User: The target is the putative transcriptional regulator LiuR from Rhodospirillales, possibly just one domain of it: MPDQQRFYTVTELAEELEVTPRAIRFYEAKGLLTPERAGATRVYTHRDRARLLLILRGKRLGFSLAEIKEFLDLYVVDTSQTEQLRLLRKKVHERLEALEVQRRDLEASVEELKDIERVVVDTLKNKGIDPDAIFDEVPTKGRRPRRAKAAANED

The starting design is a 77-residue minibinder: SALEEFLEVAASVGVNSGIAQFMLLIMIAYMEQIAQAGAKGDFEAKEKLEKEHEEDAEFMAEFLKEMQEEEEEKKKQ

The predicted pose of the binder on its target:
């Protein structure tokens, strides 16, 4: 039977999420985690584990601790849906615009590389060299191309 | 896909909490970093990010369902 009221020690939580207990205490000191106590021992709940995972992912993915705290605090304190939705929309829009720029830059680079490849292939063909031969064998000096009918006039 | 499953759950329970909004932003950030790794040709990093993206989406979908179920249980009392 799953127990949704499981409690973790700092060592158990650190092991499960592959961090140090010092990192967990650092986030507690920043107000990102607020564990309960069982006597002298800090205990962490399933919700604390979820918050820690989100903190670790947000930090690794480039969010500042201030941004992370802002979102985590909104769940508990802020009941205004309009302010939360405006913030979310703004953040989503910023991410979409950044991705659109990257997509356009990638597409431009792909087209530039295709043009360069076409020029190289045309140059090889004009020299009587099979452009695809480089993929089939170790390079050889001065061999005649397989399409010899057009290029067979050497001495 | 894991992102599609997460989005369906988030739509079902509502994207009106800071945690759910942050989960969505994390999923978007994964997509950005996966695209960046692919553009650089770092396919090992890309695959690692894709796997983590799927695992996190599954976790977040389950957590949102559990939160919704807890709210419904409180309303019955």
């Amino acid at each position: 039977m799953p127990d949704q009221q499981r409690f973790y020690t700092v060592t158990e939580l650190a092991e499960e999420l592959e961090v140090t207990p010092r990192a967990i205490r650092f986030y507690e000191a920043k107000g990102l985690l607020t564990p309960e106590r069982a006597g002298a021992t800090r205990v962490y709940t399933h919700r604390d584990r979820a918050r820690l995972l989100l903190i670790l992912r947000g930090k690794r993915l480039g969010f500042s601790l201030a941004e992370i705290k802002e979102f985590l605090d909104l769940y508990v304190v802020d009941t205004s849906q309009t302010e939360q939705l405006r913030l979310l929309r703004k953040k989503v829009h910023e991410r979409l615009e950044a991705l659109e720029v990257q997509r356009r830059d990638l597409e431009a680079s792909v087209e530039e590389l295709k043009d360069i490849e076409r020029v190289v292939v045309d140059t090889l063909k004009n020299k009587g060299i099979d452009p695809d031969a480089i993929f089939d064998e170790v390079p050889t000096k001065g061999r005649r191309p397989r399409r010899a009918k057009a290029a067979a006039n050497e001495d | 896909s894991a992102l599609e499953e997460f989005l369906e759950v988030a739509a079902s329970v509502g994207v009106n909490s800071g945690i759910a909004q942050f989960m969505l932003l994390i999923m978007i950030a994964y997509m950005e970093q996966i695209a960046q790794a692919g553009a650089k040709g770092d396919f090992e990093a890309k695959e690692k990010l894709e796997k983590e993206h799927e695992e996190d989406a599954e976790f977040m979908a389950e957590f949102l369902k559990e939160m919704q179920e807890e709210e419904e249980e409180k309303k019955k009392q």

How does it sit on the target?

Reply: Its second helix lies along a largely hydrophobic surface. Binder F22 rests among target L54, F63, I68 and F71, while binder L25 meets target F63, F71, L88 and K91. On the third helix, binder E52, D56 and E70 form salt bridges with target R60, R57 and R47, respectively. All the complexes here are computed models, so each binding outcome is a prediction rather than a measurement.

User: With that as the parent sequence, what do the binder mutations I19->L, Q21->L, L49->P and E66->D do?

Reply: Predicted affinity decreases sharply. In the parent, binder I19 touches target L54 and Y75, Q21 touches target F71 and L88, and E66 hydrogen-bonds to target H46. The mutant cannot be placed reliably. Binder L49 only grazes the target, but proline there could disrupt the third helix, though no single mutation can be blamed.

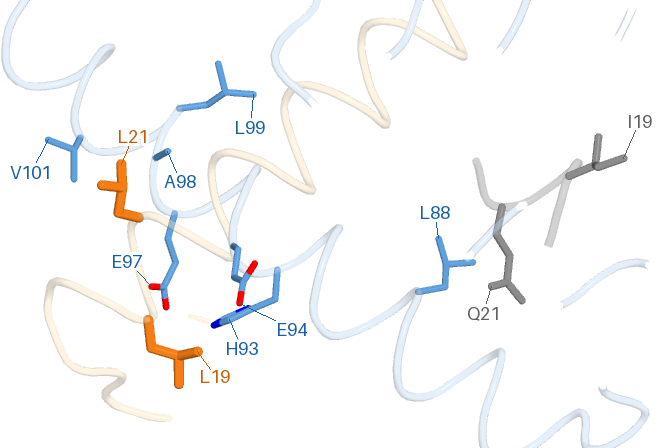
Q21->L and I19->L are overlaid on the earlier design's pose, with old side chains gray, new ones orange, and target residues, including L88, E94 and A98, blue. These views use one predicted model apiece and draw its polar contacts as dashes; the description keeps to bonds found in a majority of the models.

User: What about F22->A, Y30->Q, Q33->M and E70->L?

Reply: The predicted effect is strongly negative, and no dependable binding position emerges. Alanine removes the ring nestled among target L54, F63, I68 and F71. Also replaced are the tyrosine that hydrogen-bonds to target R57 and R60, the glutamine against target L61, and the acid paired with target R47. Any of these losses could contribute.

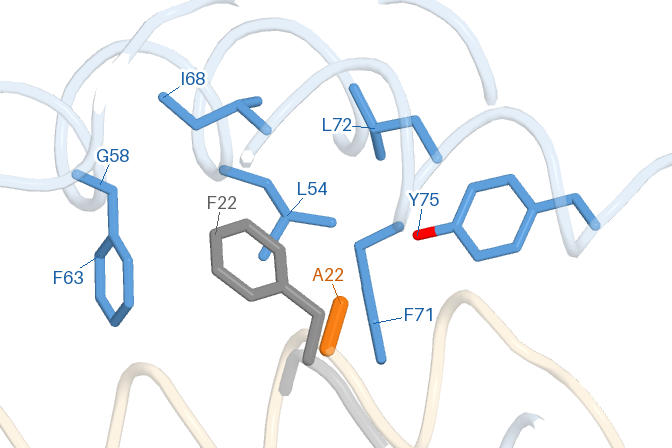
F22->A is shown with target L54, F63, I68 and F71.

User: And L25->P, Q33->R, E52->D and E70->R?

Reply: Predicted affinity decreases greatly, leaving the binding position uncertain. Proline may distort the second helix where it meets target F63 and F71. Meanwhile, the acid paired with target R60 shortens, and the one paired with target R47 becomes a potentially repulsive positive charge.

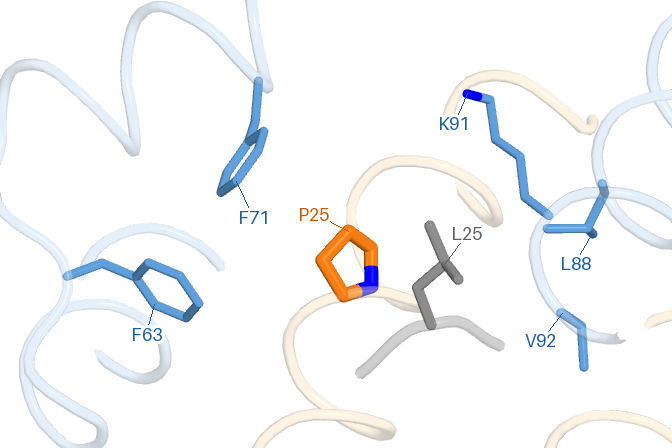
L25->P appears with target F63, F71, L88 and K91.

User: How does the mutant with I26->L, H53->M, F59->Q and F63->I fare?

Reply: Predicted affinity increases, and this becomes the parent sequence. Binder L26 keeps target R57 and exchanges target L54 for L61 and F63. Binder Q59 retains target L53 and binder I63 retains target A50, both touching less than the rings they replace, while binder M53 makes no steady contact. Elsewhere, binder D56 gains a salt bridge to target R60 and V15 reaches target L88, though I19 and M67 leave target Y75. The helices may settle more comfortably, but the mutations cannot be credited separately.

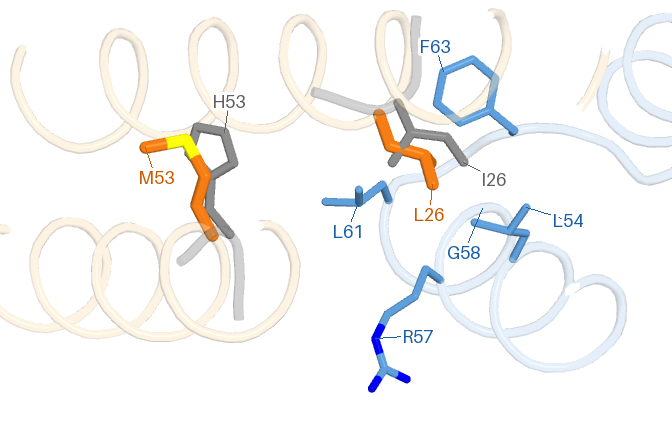
I26->L and H53->M are shown with target L54, R57, L61 and F63.

User: What follows from F6->L, I19->L, E58->K and I63->Y?

Reply: There is a large decrease in predicted affinity, with no trustworthy placement. Binder I19 and I63 ordinarily touch target L54 and A50, while binder F6 and E58 have no steady contact. Tyrosine might fit poorly beside target A50, but the starting design accommodates phenylalanine there, so the cause is unclear.

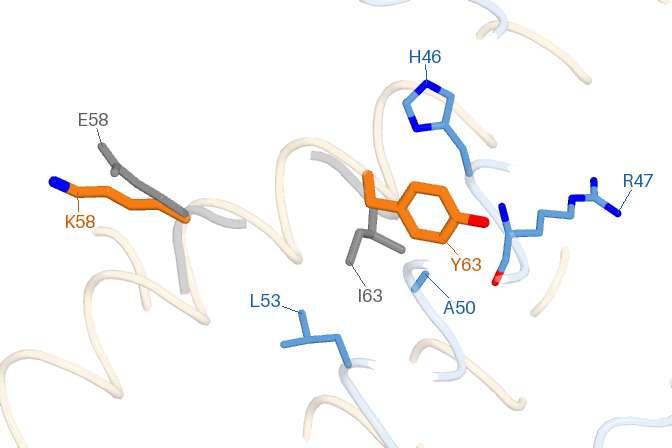
I63->Y and E58->K appear with target H46, R47, A50 and L53.

User: What do V15->Y, N16->T, F22->Y and L25->W do?

Reply: Their predicted effect is negative. Binder Y22 adds a hydrogen bond to the backbone of target L54 but loses target G58 and F63. Binder W25 keeps target F71 and adds K91, and binder T16 stays against target Q81. Binder positions 15 and 21 both lose target L88, suggesting that the larger rings together disturb the fit.

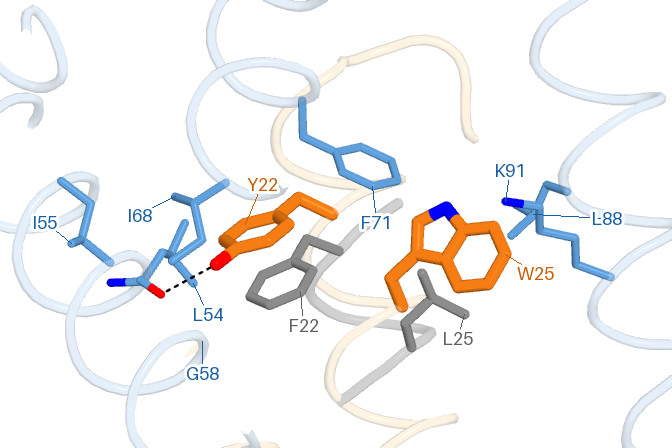
F22->Y and L25->W are drawn with target L54, I68, F71 and K91.

User: And L25->K, L26->F, E32->R and I63->Y?

Reply: Predicted affinity decreases steeply, and the complex is too uncertain to read. Lysine puts a charge where leucine meets target F71, and arginine replaces an acid lying against target L99. The new rings add bulk at sites facing target L61 and A50. Either charge or crowding could be responsible.

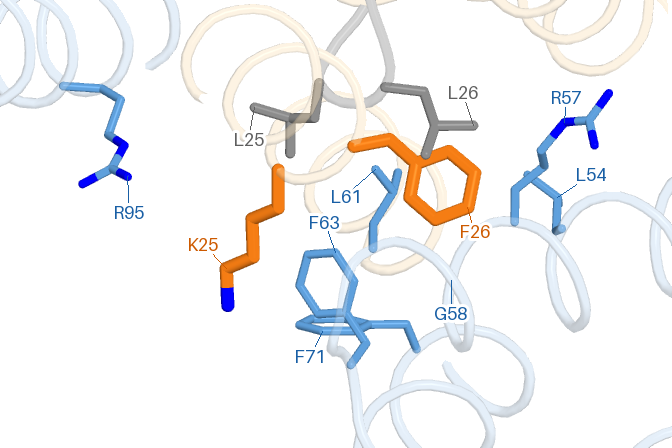
L26->F and L25->K are shown with target R57, L61, F63 and F71.

User: What does Q33->R do alone?

Reply: Predicted affinity is essentially unchanged, so the parent sequence stays. Arginine preserves the hydrogen bond to the backbone of target L61 and also leans against that residue, while binder V15 loses target L88. Either long polar side chain seems able to serve here.

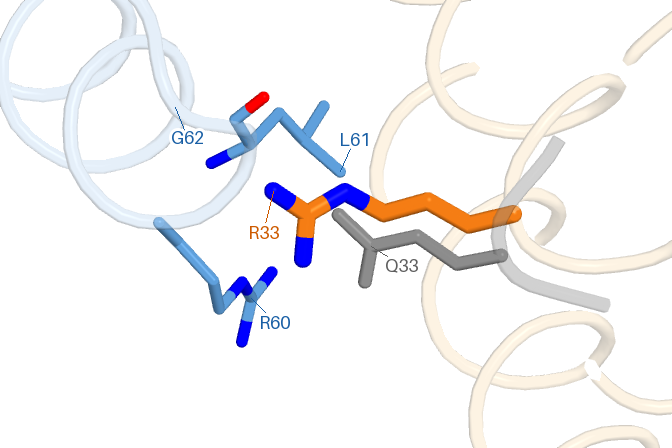
Q33->R appears with target R60, L61 and G62.

User: What about I28->A?

Reply: The predicted effect is positive, and the mutation joins the parent sequence. Isoleucine presses against target V92 and R95, whereas alanine only brushes R95. Binder N16 trades packing against target Q81 for a backbone hydrogen bond, and binder V15 and S17 lose target L88 and Y75. The contacts alone do not explain the gain; perhaps a smaller side chain lets the helix seat more easily.

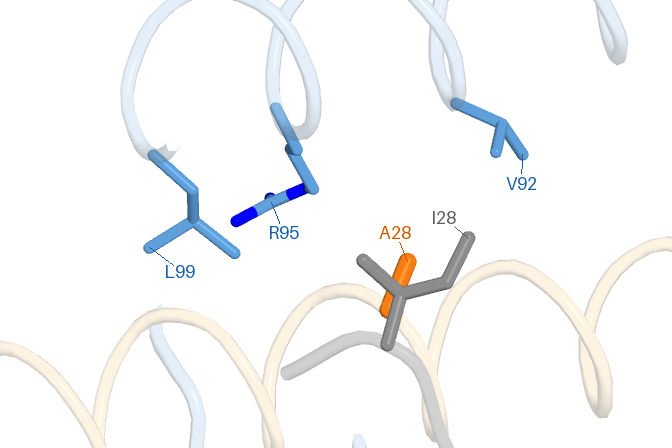
I28->A is shown with target V92, R95 and L99.

User: And A29->Y, next door?

Reply: Predicted affinity decreases sharply. Alanine sits against target L61 and F63. Tyrosine keeps target F63, loses L61 and reaches target R95 with a hydrogen bond. The ring may be too bulky for this spot, at a cost that the new bond cannot repay.

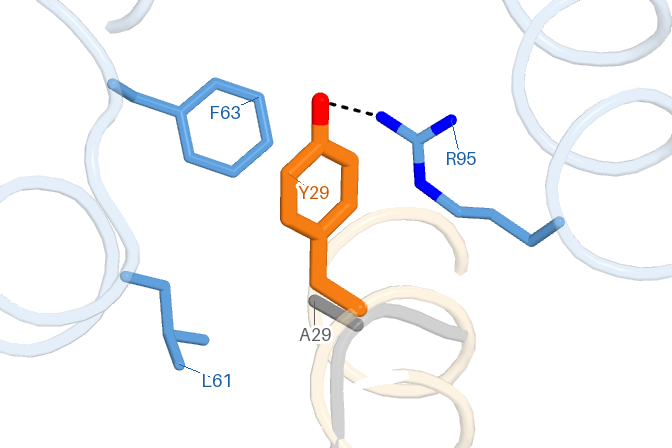
A29->Y is drawn with target L61, F63 and R95.

User: How do G18->N, I19->L, F22->L and L24->M fare?

Reply: Together they have a negative predicted effect. Binder N18 gains hydrogen bonds to target Q84 and the L72 backbone, while binder L19 adds target R51 and M24 settles against target L88. However, binder L22 keeps only target L54, giving up target G58, F63, I68, F71 and L72. An underfilled pocket is a plausible cause, although that mutation is not isolated.

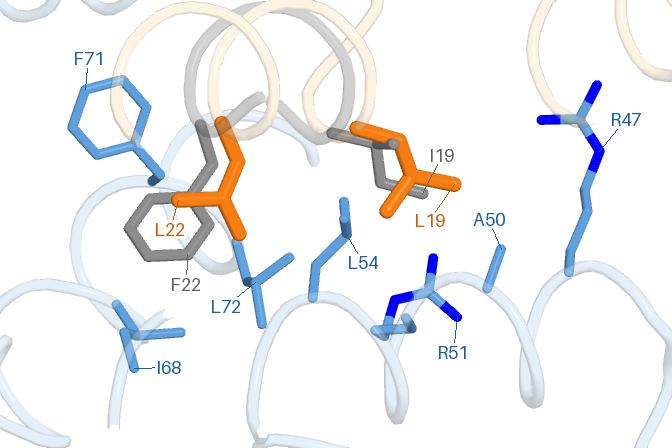
F22->L and I19->L appear with target R51, L54, I68 and F71.

User: What happens with A29->D?

Reply: The predicted effect is neutral, and alanine stays. Aspartate keeps target F63 and forms a salt bridge with target R95 but loses target L61, and binder L26 loses target L54. Charge pairing may offset the lost packing. Compared with tyrosine, this suggests the position tolerates charge more readily than bulk.

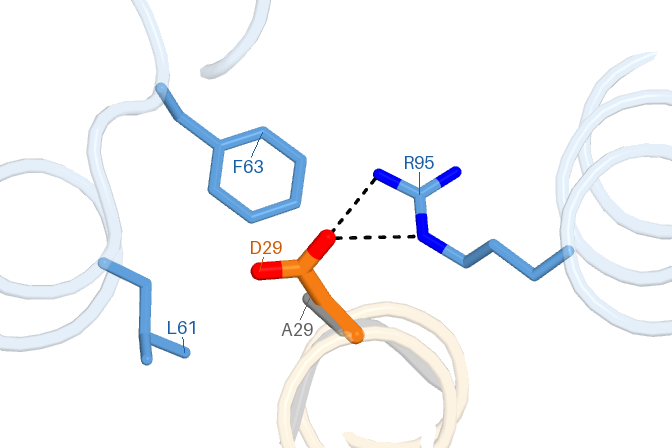
A29->D is shown with target L61, F63 and R95.

User: And Q33->V?

Reply: Predicted affinity holds about level, and the mutation is not kept. Valine cannot make the hydrogen bond to the backbone of target L61 and scarcely reaches it, while binder E70 gains a hydrogen bond to target H46. The bond from binder position 33 appears dispensable.

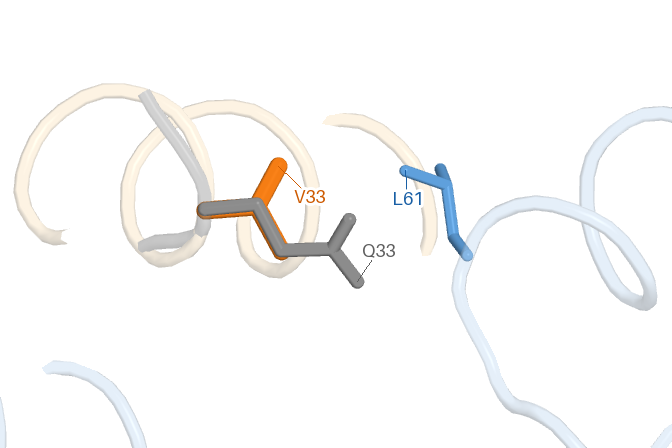
Q33->V appears with target L61.

User: What about V13->S, I19->L, F22->Y and L26->I?

Reply: There is little change in predicted affinity, so the parent sequence stands. Binder Y22 keeps most of the pocket contacts and hydrogen-bonds to the backbone of target L54. Binder L19 shifts from target L54 to R51 and L72, binder I26 swaps target F63 for L61, and binder position 13 still has no steady contact. Barring compensation, I19->L and F22->Y look tolerable, which points toward their companion mutations in the earlier decreases.

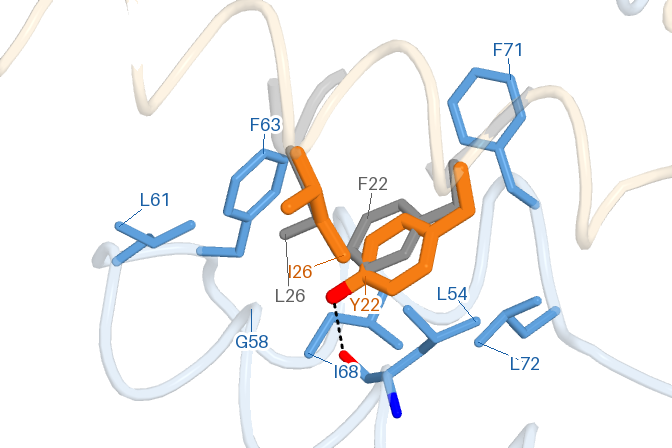
F22->Y and L26->I are drawn with target L54, L61, F63 and F71.

User: What does L25->D do?

Reply: Its predicted effect is strongly negative. Leucine lies among target F63, F71, L88 and K91, and with aspartate no convincing complex forms. Burying a charge against this greasy patch is probably costly, and aspartate also supports a helix less well.

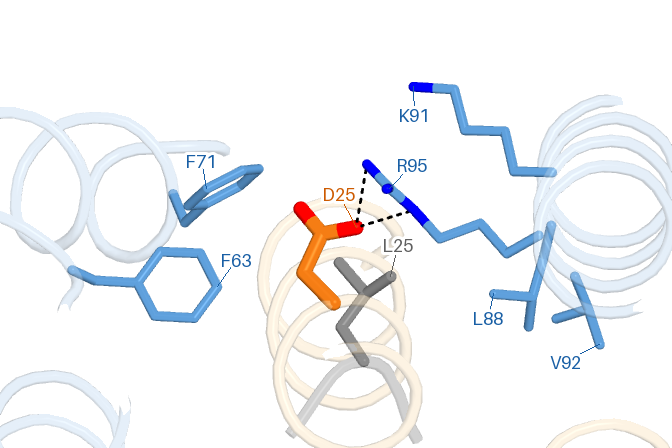
L25->D is shown with target F63, F71, L88 and K91.

User: And Q21->S?

Reply: Predicted affinity increases, and serine enters the parent sequence. Glutamine touches target F71, L85 and L88, while serine keeps only F71. Binder V15 now reaches target L85, I19 reaches target R51, and D56 pairs with target R60, although binder A29 loses target L61 and Q59 its bond to target R49. The shorter side chain may let neighboring parts of the binder fit better.

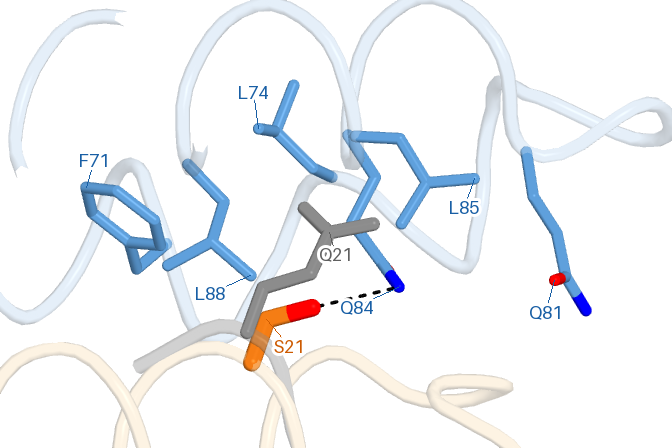
Q21->S appears with target F71, Q84, L85 and L88.

User: How about S17->I, I19->F, Q59->E and I63->E?

Reply: A large decrease in predicted affinity follows. Binder I17 gains packing against target Q81, Q84 and L85, and binder F19 extends to target R47, A50 and Y75. Both new glutamates pair with target R49. Yet binder position 63 leaves target A50, V15 leaves target L85, and M67 and E70 both lose target R47. The contacts do not readily explain so large a drop, and new ones clearly need not improve a prediction.

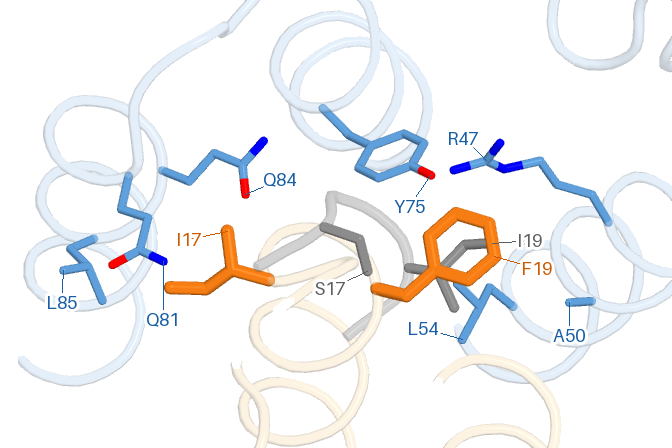
I19->F and S17->I are drawn with target R47, L54, Y75 and Q84.

User: What does N16->F do?

Reply: The predicted effect is negative. Binder N16 makes a backbone hydrogen bond with target Y75, whereas phenylalanine lies against target Q81 and L85, and binder I19 loses target R51. The ring may draw the loop into a less favorable position.

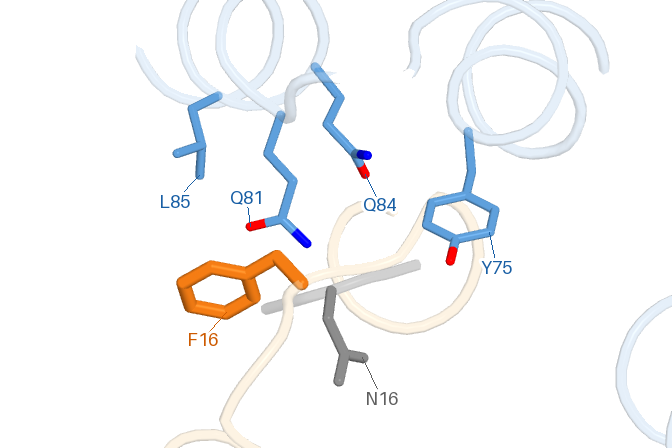
N16->F is shown with target Y75, Q81, Q84 and L85.

User: Which design comes out best overall?

Reply: It carries Q21->S, I26->L, I28->A, H53->M, F59->Q and F63->I, with a confidently modeled interface and predicted affinity far above the starting design's: SALEEFLEVAASVGVNSGIASFMLLLMAAYMEQIAQAGAKGDFEAKEKLEKEMEEDAEQMAEILKEMQEEEEEKKKQ

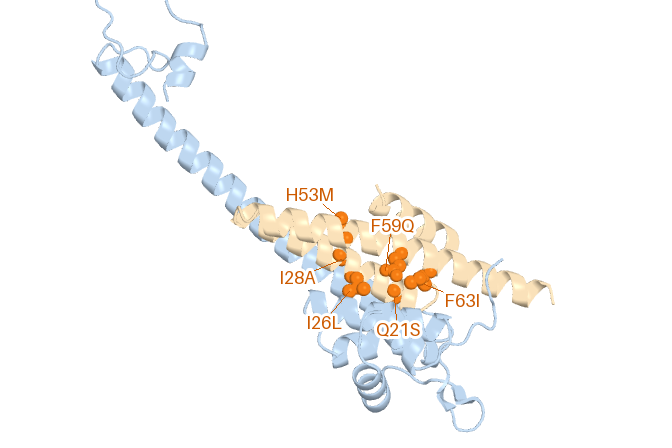
The final complex shows the target in pale blue and the binder in pale orange, with side chains that differ from the start as orange spheres.

User: What does this target want from a binder?

Reply: The predictions favor a helix with a hydrophobic center: an aromatic ring at binder position 22 for the pocket of target L54, F63, I68 and F71, leucine at 25 against target F71, and aliphatic side chains at 19 and 26 near target L54. Around that center, they favor small residues at binder positions 21, 28 and 29, and asparagine over phenylalanine at 16, while 33 is permissive.

The best model also keeps binder E32, E52, D56 and E70 paired with target arginines, and binder Q59 and I63 against target L53 and A50, though none of these is tested alone. The predictions argue against an acid at binder position 25 or a large ring at 29 and, less directly, against shrinking the side chain at 22 or putting proline in the contacting helices.